Antibody substitutions at a fungal acylphosphatase interface

Our target is an acylphosphatase from Pyronemataceae: MVSALKRIHFTAHGGIVQGVYFRVHTVKAAEQLQLTGWVRNLPSGTAVEGEAQGPEDRLKEFLKAVDKGPPGSHVVRLDQKAIPLKESEEGFRKVKSYEQPPV

The starting antibody Fv, with VH and VL each numbered sequentially: VH: EVKLEESGGGLVQPGGSMKLSCATSGFTFGFYAMDWVRQSPEKGLEWVAEIFVSPLVTATYYAESVKGRFTISRDDSKRRVYLQMNTLRAEDTGIYYCTGIQMARGYIEYWGQGTLVTVSA VL: DVVMTQTPLSLPVSLGNQASISCRSSQSLLDSANNNYLHWYLQKPGQSPKLLIYKASNRASGVPDRFSGSGSGTDFTLKISRVEAEDLGVYFCSQTLEHPFTFGSGTKLEIK

Predicted structure:
């Protein structure tokens, strides 16, 4: 069955979600599931946030991967909310902690 | 006791190939990103490549100077890391260290003793 | 790429005196309010580098308390309160906030 195209904003709250490896894990999971979007560390250091777009069933698998994280990470809460679709987005990328995320 | 032991270095002509190996023990291999760092008098310490594995993903990263020529790999069952180096150049000369980064912590925690690679006509 | 600049490149010091080494990055290494991905290594003659200080101010296991790290953002300092002969070698700073990981050029600590 073809899943509906959705876009979400997500926030993974640590425990332990710091450093470049959580973002790398997130990017690679999104790439394997052919999702578009972005991820960044929040400046507070207690969360990682991003946006992801694709079929709803792939987004669910993506969120499971984010919740699990790389070895040694610890996600204590994973928030999500639906947001409007974005047209003509390619790829999934890291955004620097103090950089404005793509619109 | 943590051990990282590099091997496979030596003398090679420009344009040649060489494969480095790193045997590891004394830490939980699956929790570590594994990196190669090289050292030369001209450039000091220079990060070369990294391989990181998690349950759903494998990621590799390369310094721009080696991209397309070098391939990092790992064998988790043998607790080994490899660096395949192709199309070698004089500027690749240096001591190559195998290093380990615990992914939850994010810094190089362990260094091997190094293996010398000399690229000379 | 994040450029790491160390000063001085050579630091002659009398035994028992304090030594201070500066490391500056071309962009902030701060990932969180108190979490700077700046690390210090010592390479003694004939040896590979070894970790001294991680995340700006935390001593690695077995490192004497005469070593201390400080700083945040782009400016960092390593201090050795009472230099001993075993402290001689080359000190490197390094960042692991972003790929490619980068190193400072080193500071050689030597007896005056």
């Amino acid at each position: 069955m073809v899943s509906a195209l959705k876009r979400i904003h997500f926030t993974a709250h640590g425990g332990i979600v710091q450093g470049v490896y959580f973002r790398v894990h997130t990017v690679k999971a999104a790439e394997q599931l052919q999702l578009t979007g972005w991820v960044r560390n929040l400046p507070s250091g207690t969360a990682v946030e991003g946006e992801a777009q694709g079929p709803e069933d792939r987004l669910k698998e993506f969120l499971k991967a984010v919740d699990k994280g790389p070895p040694g990470s610890h996600v204590v809460r994973l928030d999500q909310k639906a947001i409007p679709l974005k047209e003509s987005e390619e790829g999934f990328r890291k955004v620097k902690s103090y950089e404005q995320p793509p619109v | 006791e943590v051990k990282l032991e590099e091997s496979g270095g030596g003398l090679v002509q420009p344009g040649g190939s060489m494969k480095l190996s790193c045997a590891t023990s004394g830490f939980t291999f699956g929790f570590y990103a594994m990196d190669w760092v090289r050292q030369s008098p001209e450039k000091g310490l220079e990060w070369v490549a990294e391989i990181f594995v998690s349950p759903l993903v494998t990621a590799t990263y390369y310094a721009e100077s080696v991209k397309g020529r070098f391939t990092i790999s790992r064998d988790d069952s043998k607790r080994r890391v490899y660096l395949q180096m192709n199309t070698l150049r004089a500027e690749d000369t240096g001591i190559y260290y195998c290093t380990g980064i615990q992914m939850a912590r994010g810094y190089i925690e362990y260094w091997g003793q190094g293996t010398l690679v000399t690229v000379s006509a | 790429d994040v450029v790491m600049t160390q000063t001085p490149l050579s630091l002659p010091v009398s035994l028992g005196n304090q030594a201070s080494i500066s490391c500056r990055s071309s962009q902030s290494l701060l990932d969180s309010a108190n979490n700077n991905y700046l690390h210090w290594y010592l390479q003694k003659p004939g040896q590979s580098p070894k970790l001294l200080i991680y995340k700006a101010s935390n001593r690695a296991s077995g490192v004497p308390d005469r070593f201390s790290g400080s700083g945040s953002g782009t400016d960092f300092t390593l201090k050795i309160s009472r230099v001993e002969a075993e402290d001689l070698g080359v000190y490197f700073c390094s960042q692991t906030l972003e790929h490619p990981f980068t190193f400072g050029s080193g500071t050689k600590l030597e007896i005056k």

All structures and effects here are computed, not measured, and come from comparing predicted interfaces.

1. We begin in CDR-L1 with VL A33N and VL Y37F. The alanine grazes target P43 and S44, while the tyrosine packs against target G19 and hydrogen-bonds to its backbone. This variant ranks better and becomes the working design. VL N33 forms hydrogen bonds with target Y98 and the P43 backbone, and VL F37 keeps the packing without the hydroxyl. The new bonds may outweigh the lost one, though neither substitution is tested alone.

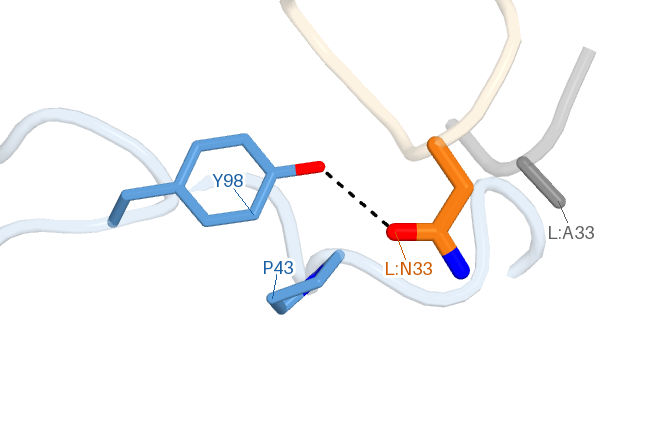
VL A33N beside target P43 and Y98, with the old side chain gray, the new one orange and target residues blue. Throughout, dashed lines are the polar contacts of just the one model drawn; some don't hold up in repeat predictions, and the text doesn't count them.

2. Next come VH F31V in CDR-H1, where the ring rests on target P71, and VH V57S in CDR-H2, where valine lies against target K28 and A29. The variant is a far poorer predicted binder, with no reliable placement on the target. Both substitutions remove nonpolar surface, so either could be responsible.

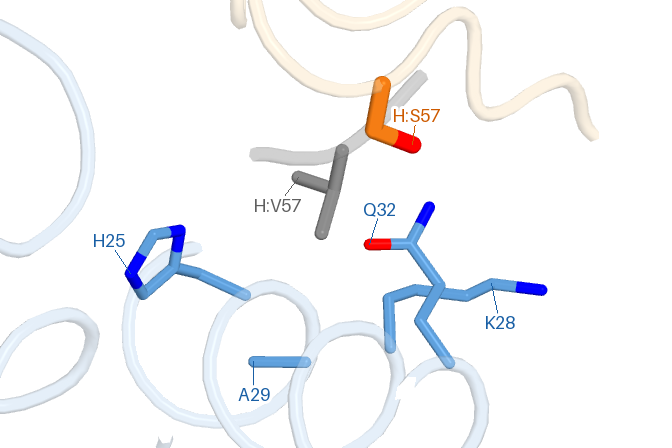
VH V57S overlaid on the earlier pose, near target H25, K28, A29 and Q32.

3. VH F52R and VH L56R put arginines into CDR-H2, replacing a ring that packs on target Y21 and V24 and a leucine that meets target A65. The pair is predicted to impair binding severely, and no convincing complex emerges. Burying charge against these largely nonpolar surfaces is probably costly.

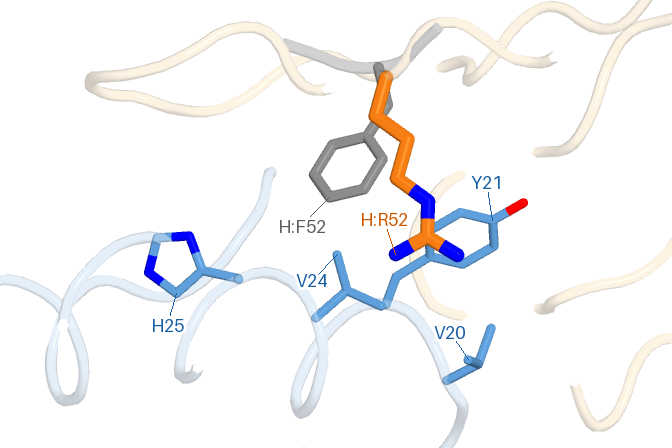
VH F52R overlaid on the earlier pose, near target V20, Y21, V24 and H25.

4. Now consider VL N33W with VL E98W. The asparagine hydrogen-bonds to target P43 and Y98, and the CDR-L3 glutamate forms salt bridges with target R23 and K94. This variant ranks far worse, and its pose is uncertain. Tryptophan cannot replace the charge pairing and may be too bulky at either site.

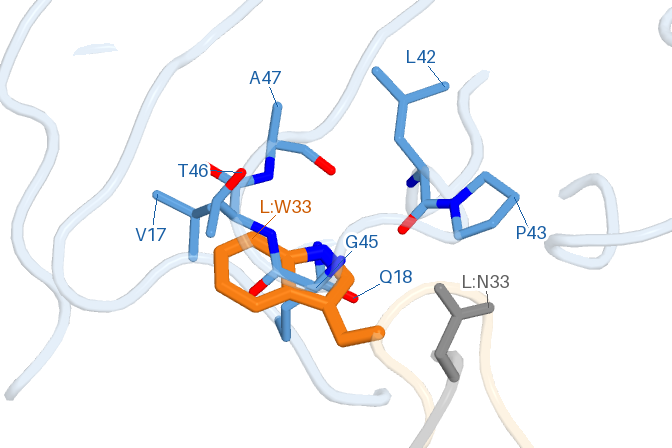
VL N33W overlaid on the earlier pose, near target Q18, L42 and P43.

5. VH P55E changes a CDR-H2 proline that lies against target K68, and VL L30F changes a CDR-L1 leucine that lies against target Y98. The ranking is essentially unchanged, so we keep the working design. The glutamate gains a salt bridge to target K68, but the phenylalanine only brushes target Y98, and VL D31 and VL F37 lose contact with target G19. Gains and losses may cancel.

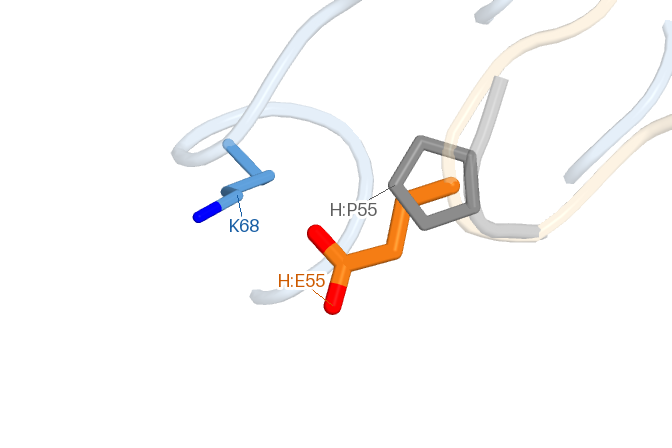
VH P55E beside target K68.

6. VH Y32F removes the hydroxyl from a CDR-H1 residue with no persistent target contact. Predicted affinity stays about level, and the substitution is not kept. The phenylalanine makes no steady contact either, and although VH V57 loses its packing on target A29, the hydroxyl appears to matter little.

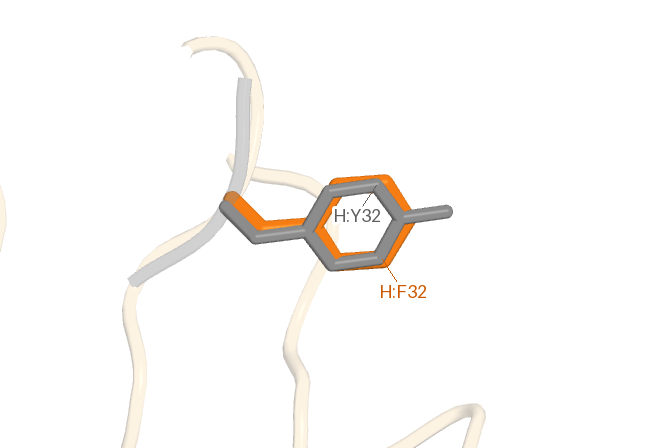
VH Y32F, with no target residue close enough to draw.

7. VH F52L, on its own, replaces the ring that sits on target Y21 and V24. The modelled interaction gets weaker. Leucine retains target V24 but loses Y21, and the pose shifts. Despite some new VL contacts, CDR-H2 gives up its hydrogen bond to target H25 and its packing on A29 and A65. Hydrophobicity alone seems insufficient here: the broad aromatic face probably helps seat the whole loop.

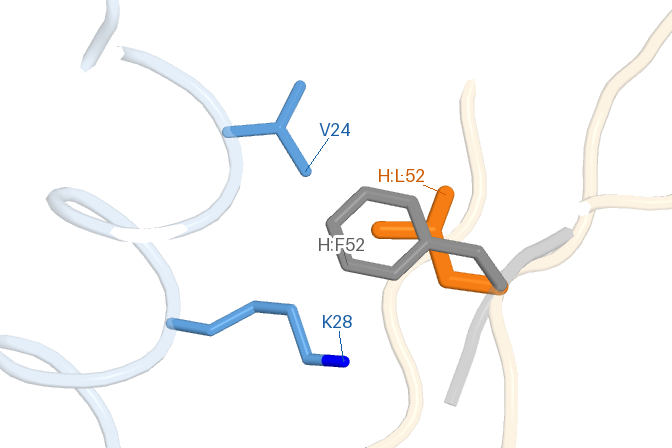
VH F52L near target V24 and K28, with the old binder overlaid on the new pose.

8. We turn to VH G30I, at a CDR-H1 glycine that skims target P71, and VL S32D, at a CDR-L1 serine that packs on target P43. Together they are expected to reduce affinity. Isoleucine adds no real packing. Aspartate reaches target N41 and hydrogen-bonds to S97, but neighboring VL D31 loses its hydrogen bonds to target G19 and N41. Adjacent negative charges may unsettle the loop, or the glycine's flexibility may be missed.

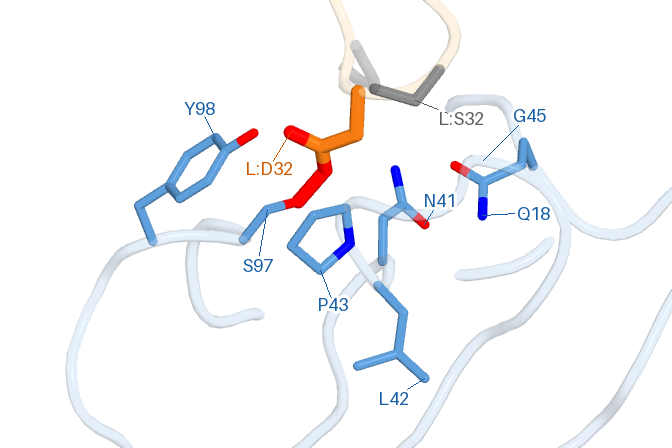
VL S32D near target N41, P43 and S97.

9. VH S54F replaces a CDR-H2 serine that hydrogen-bonds to target H25 and packs on P70. With it comes VL T96G, at a CDR-L3 threonine that just reaches target V20. The variant ranks much worse and has no dependable pose. Phenylalanine removes the bonding hydroxyl and may crowd the site, while glycine could loosen CDR-L3.

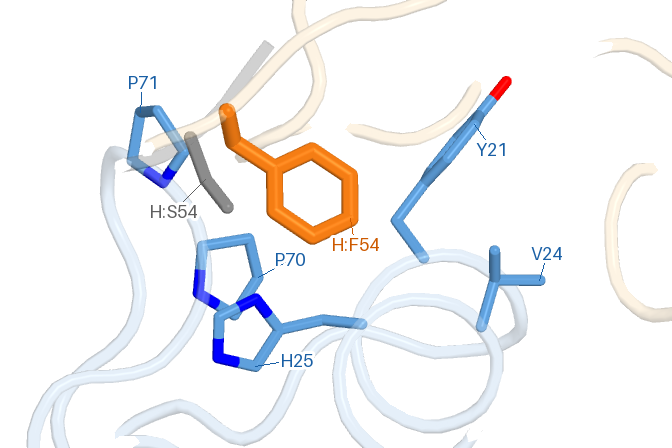
VH S54F near target Y21, H25 and P70.

10. VH L56A and VL F37S shorten the side chains that cover target A65 and G19, respectively. The modelled interaction gets far weaker, leaving the binder's position unresolved. Such small target residues offer little side chain of their own, so the binder probably has to supply the bulk.

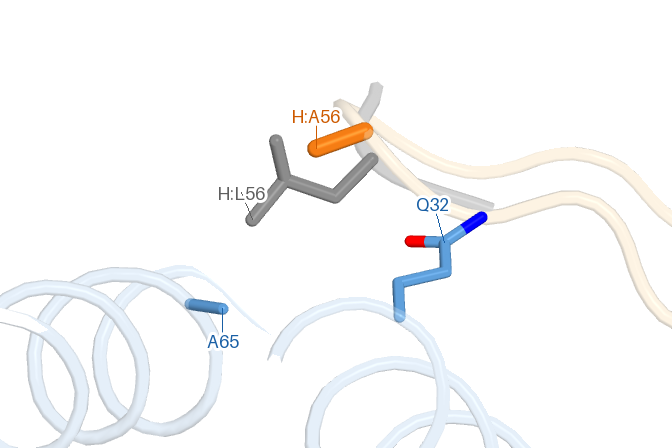
VH L56A near target Q32 and A65.

11. VH F52A removes the ring from target Y21 and V24, and VH T58A trims a CDR-H2 threonine at the fringe of target Q32. We get a much poorer predicted binder, without a trustworthy pose. Given the leucine result, the missing ring is the likelier cause, though the threonine may contribute.

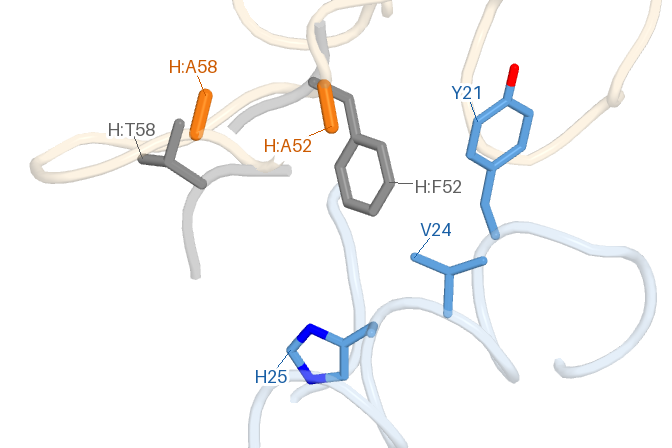
VH F52A and VH T58A overlaid on the earlier pose, with target Y21, V24 and H25.

12. VH A33W and VL S32L enlarge two small residues, a CDR-H1 alanine against target Y21 and the serine against target P43. This is predicted to impair binding greatly, and no clear binding mode remains. Both sites already touch the target, so there may be no room for larger groups.

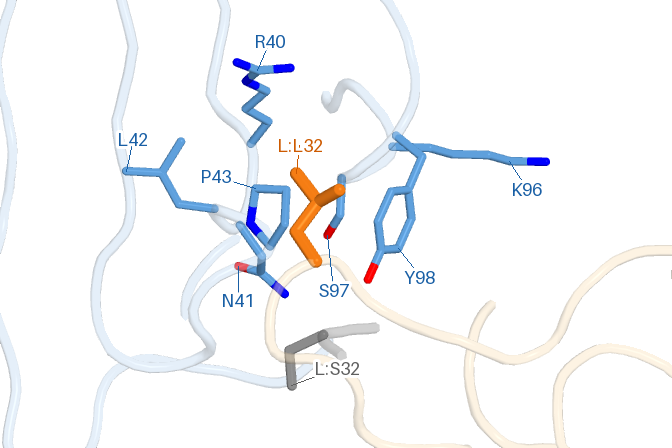
VL S32L overlaid on the earlier pose, near target N41, P43 and S97.

13. VL E98Y alone replaces the glutamate paired with target R23 and K94. The variant ranks far worse and cannot be placed with confidence. As with tryptophan earlier, an aromatic group displaces a carboxylate, which suggests that this basic patch favors a compact, negatively charged partner.

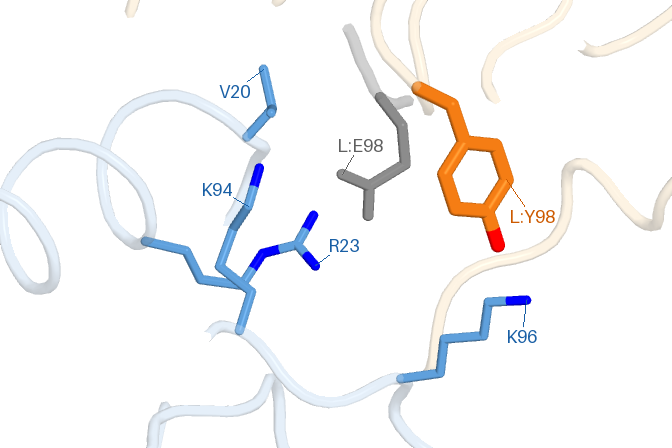
VL E98Y near target V20, R23, K94 and K96.

14. VH Q102D alters a CDR-H3 glutamine that has no lasting contact with the target. It is expected to enhance affinity, and we carry it into the working design. The aspartate has no steady partner either. Elsewhere, VH F52 and VH V57 gain packing on target H25, and VH L56 on target K64, while VL L30 and VL D31 lose contacts. The effect may be indirect, through loop shape or charge; the contacts do not settle it.

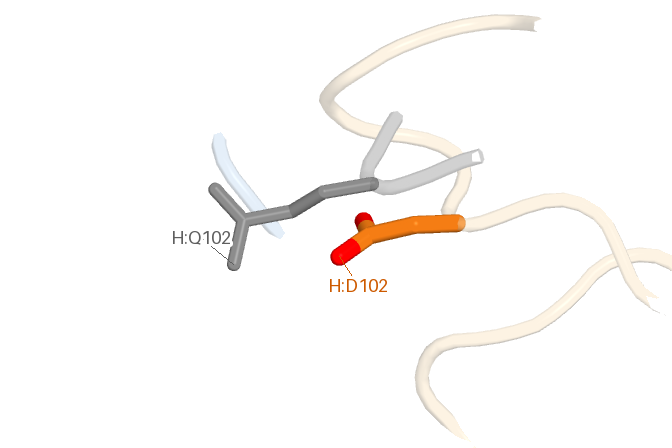
VH Q102D, with no target residue close enough to draw.

15. VL N35T changes a CDR-L1 asparagine that now has no steady target contact, and VL F37Y restores the original tyrosine where the ring now lies on target V20. The variant is a better predicted binder, and both substitutions join the working design. Threonine makes no stable contact, and tyrosine keeps the same packing. The VL L97 backbone gains a hydrogen bond to target K94, while VL S32 loses its bond to target Q18. A subtle repositioning of VL is plausible, but neither substitution can take the credit alone.

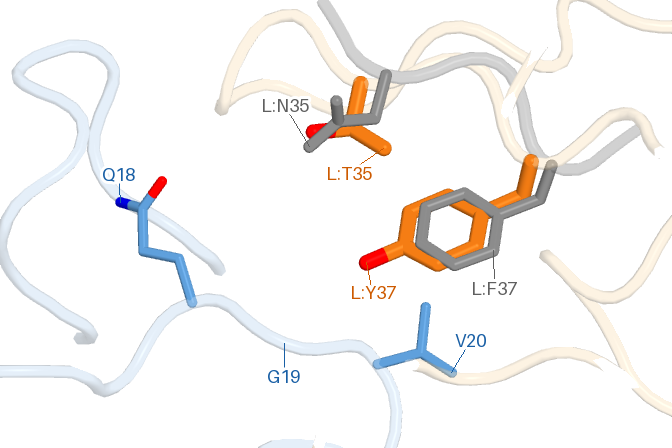
VL F37Y and VL N35T near target Q18, G19 and V20.

16. VH P55I replaces the proline against target K68 and G69, and VL Y37R replaces the ring on target V20. The pair is expected to reduce affinity sharply, with no credible pose. Arginine brings charge to a nonpolar contact, and branched isoleucine may fit CDR-H2 poorly. Losing proline need not be the cause, since the variant with glutamate there held level.

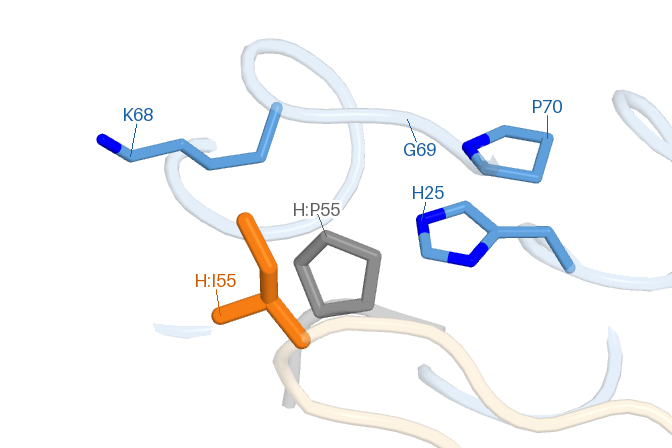
VH P55I near target H25, K68, G69 and P70.

The best design overall comes from variant 15 and carries VH Q102D, VL A33N and VL N35T. It ranks far better than the start, and its predicted interface is confident: VH: EVKLEESGGGLVQPGGSMKLSCATSGFTFGFYAMDWVRQSPEKGLEWVAEIFVSPLVTATYYAESVKGRFTISRDDSKRRVYLQMNTLRAEDTGIYYCTGIDMARGYIEYWGQGTLVTVSA VL: DVVMTQTPLSLPVSLGNQASISCRSSQSLLDSNNTNYLHWYLQKPGQSPKLLIYKASNRASGVPDRFSGSGSGTDFTLKISRVEAEDLGVYFCSQTLEHPFTFGSGTKLEIK

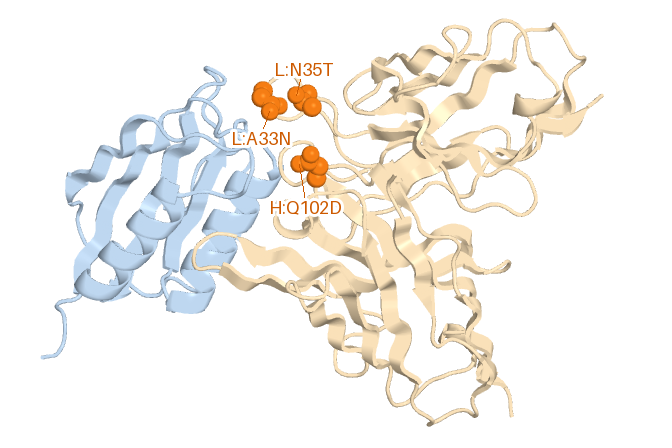
The final complex, with the target pale blue, the binder pale orange and side chains that differ from the start as orange spheres.

So what does this target want? The predictions favor a close nonpolar fit around target Y21, V24 and H25, with an aromatic ring at VH 52. VH A33, I101 and M103 also pack on target Y21, and VH E50 hydrogen-bonds to it. Around this center, they favor a small hydrogen-bonding residue at VH 54 for target H25, and hydrophobic side chains at VH 31, 56 and 57 for target P71, A65 and A29, although those positions were changed only in pairs.

On the VL side, the predictions favor glutamate at 98 facing target K94, with VL D31 pairing with target R23 in the final model. They also favor a ring at VL 37 over target V20, and small polar residues at VL 32 and 33, which end up hydrogen-bonding to target N41, S97 and Q18. Aspartate at VH 102 helps in the model without a steady contact of its own.

The clearest things to avoid are losing the VH 52 ring and trading the VL 98 carboxylate for an aromatic group. The paired variants also argue against arginine on nonpolar patches, bulk at snug sites, and shrinking the side chains that cover the target.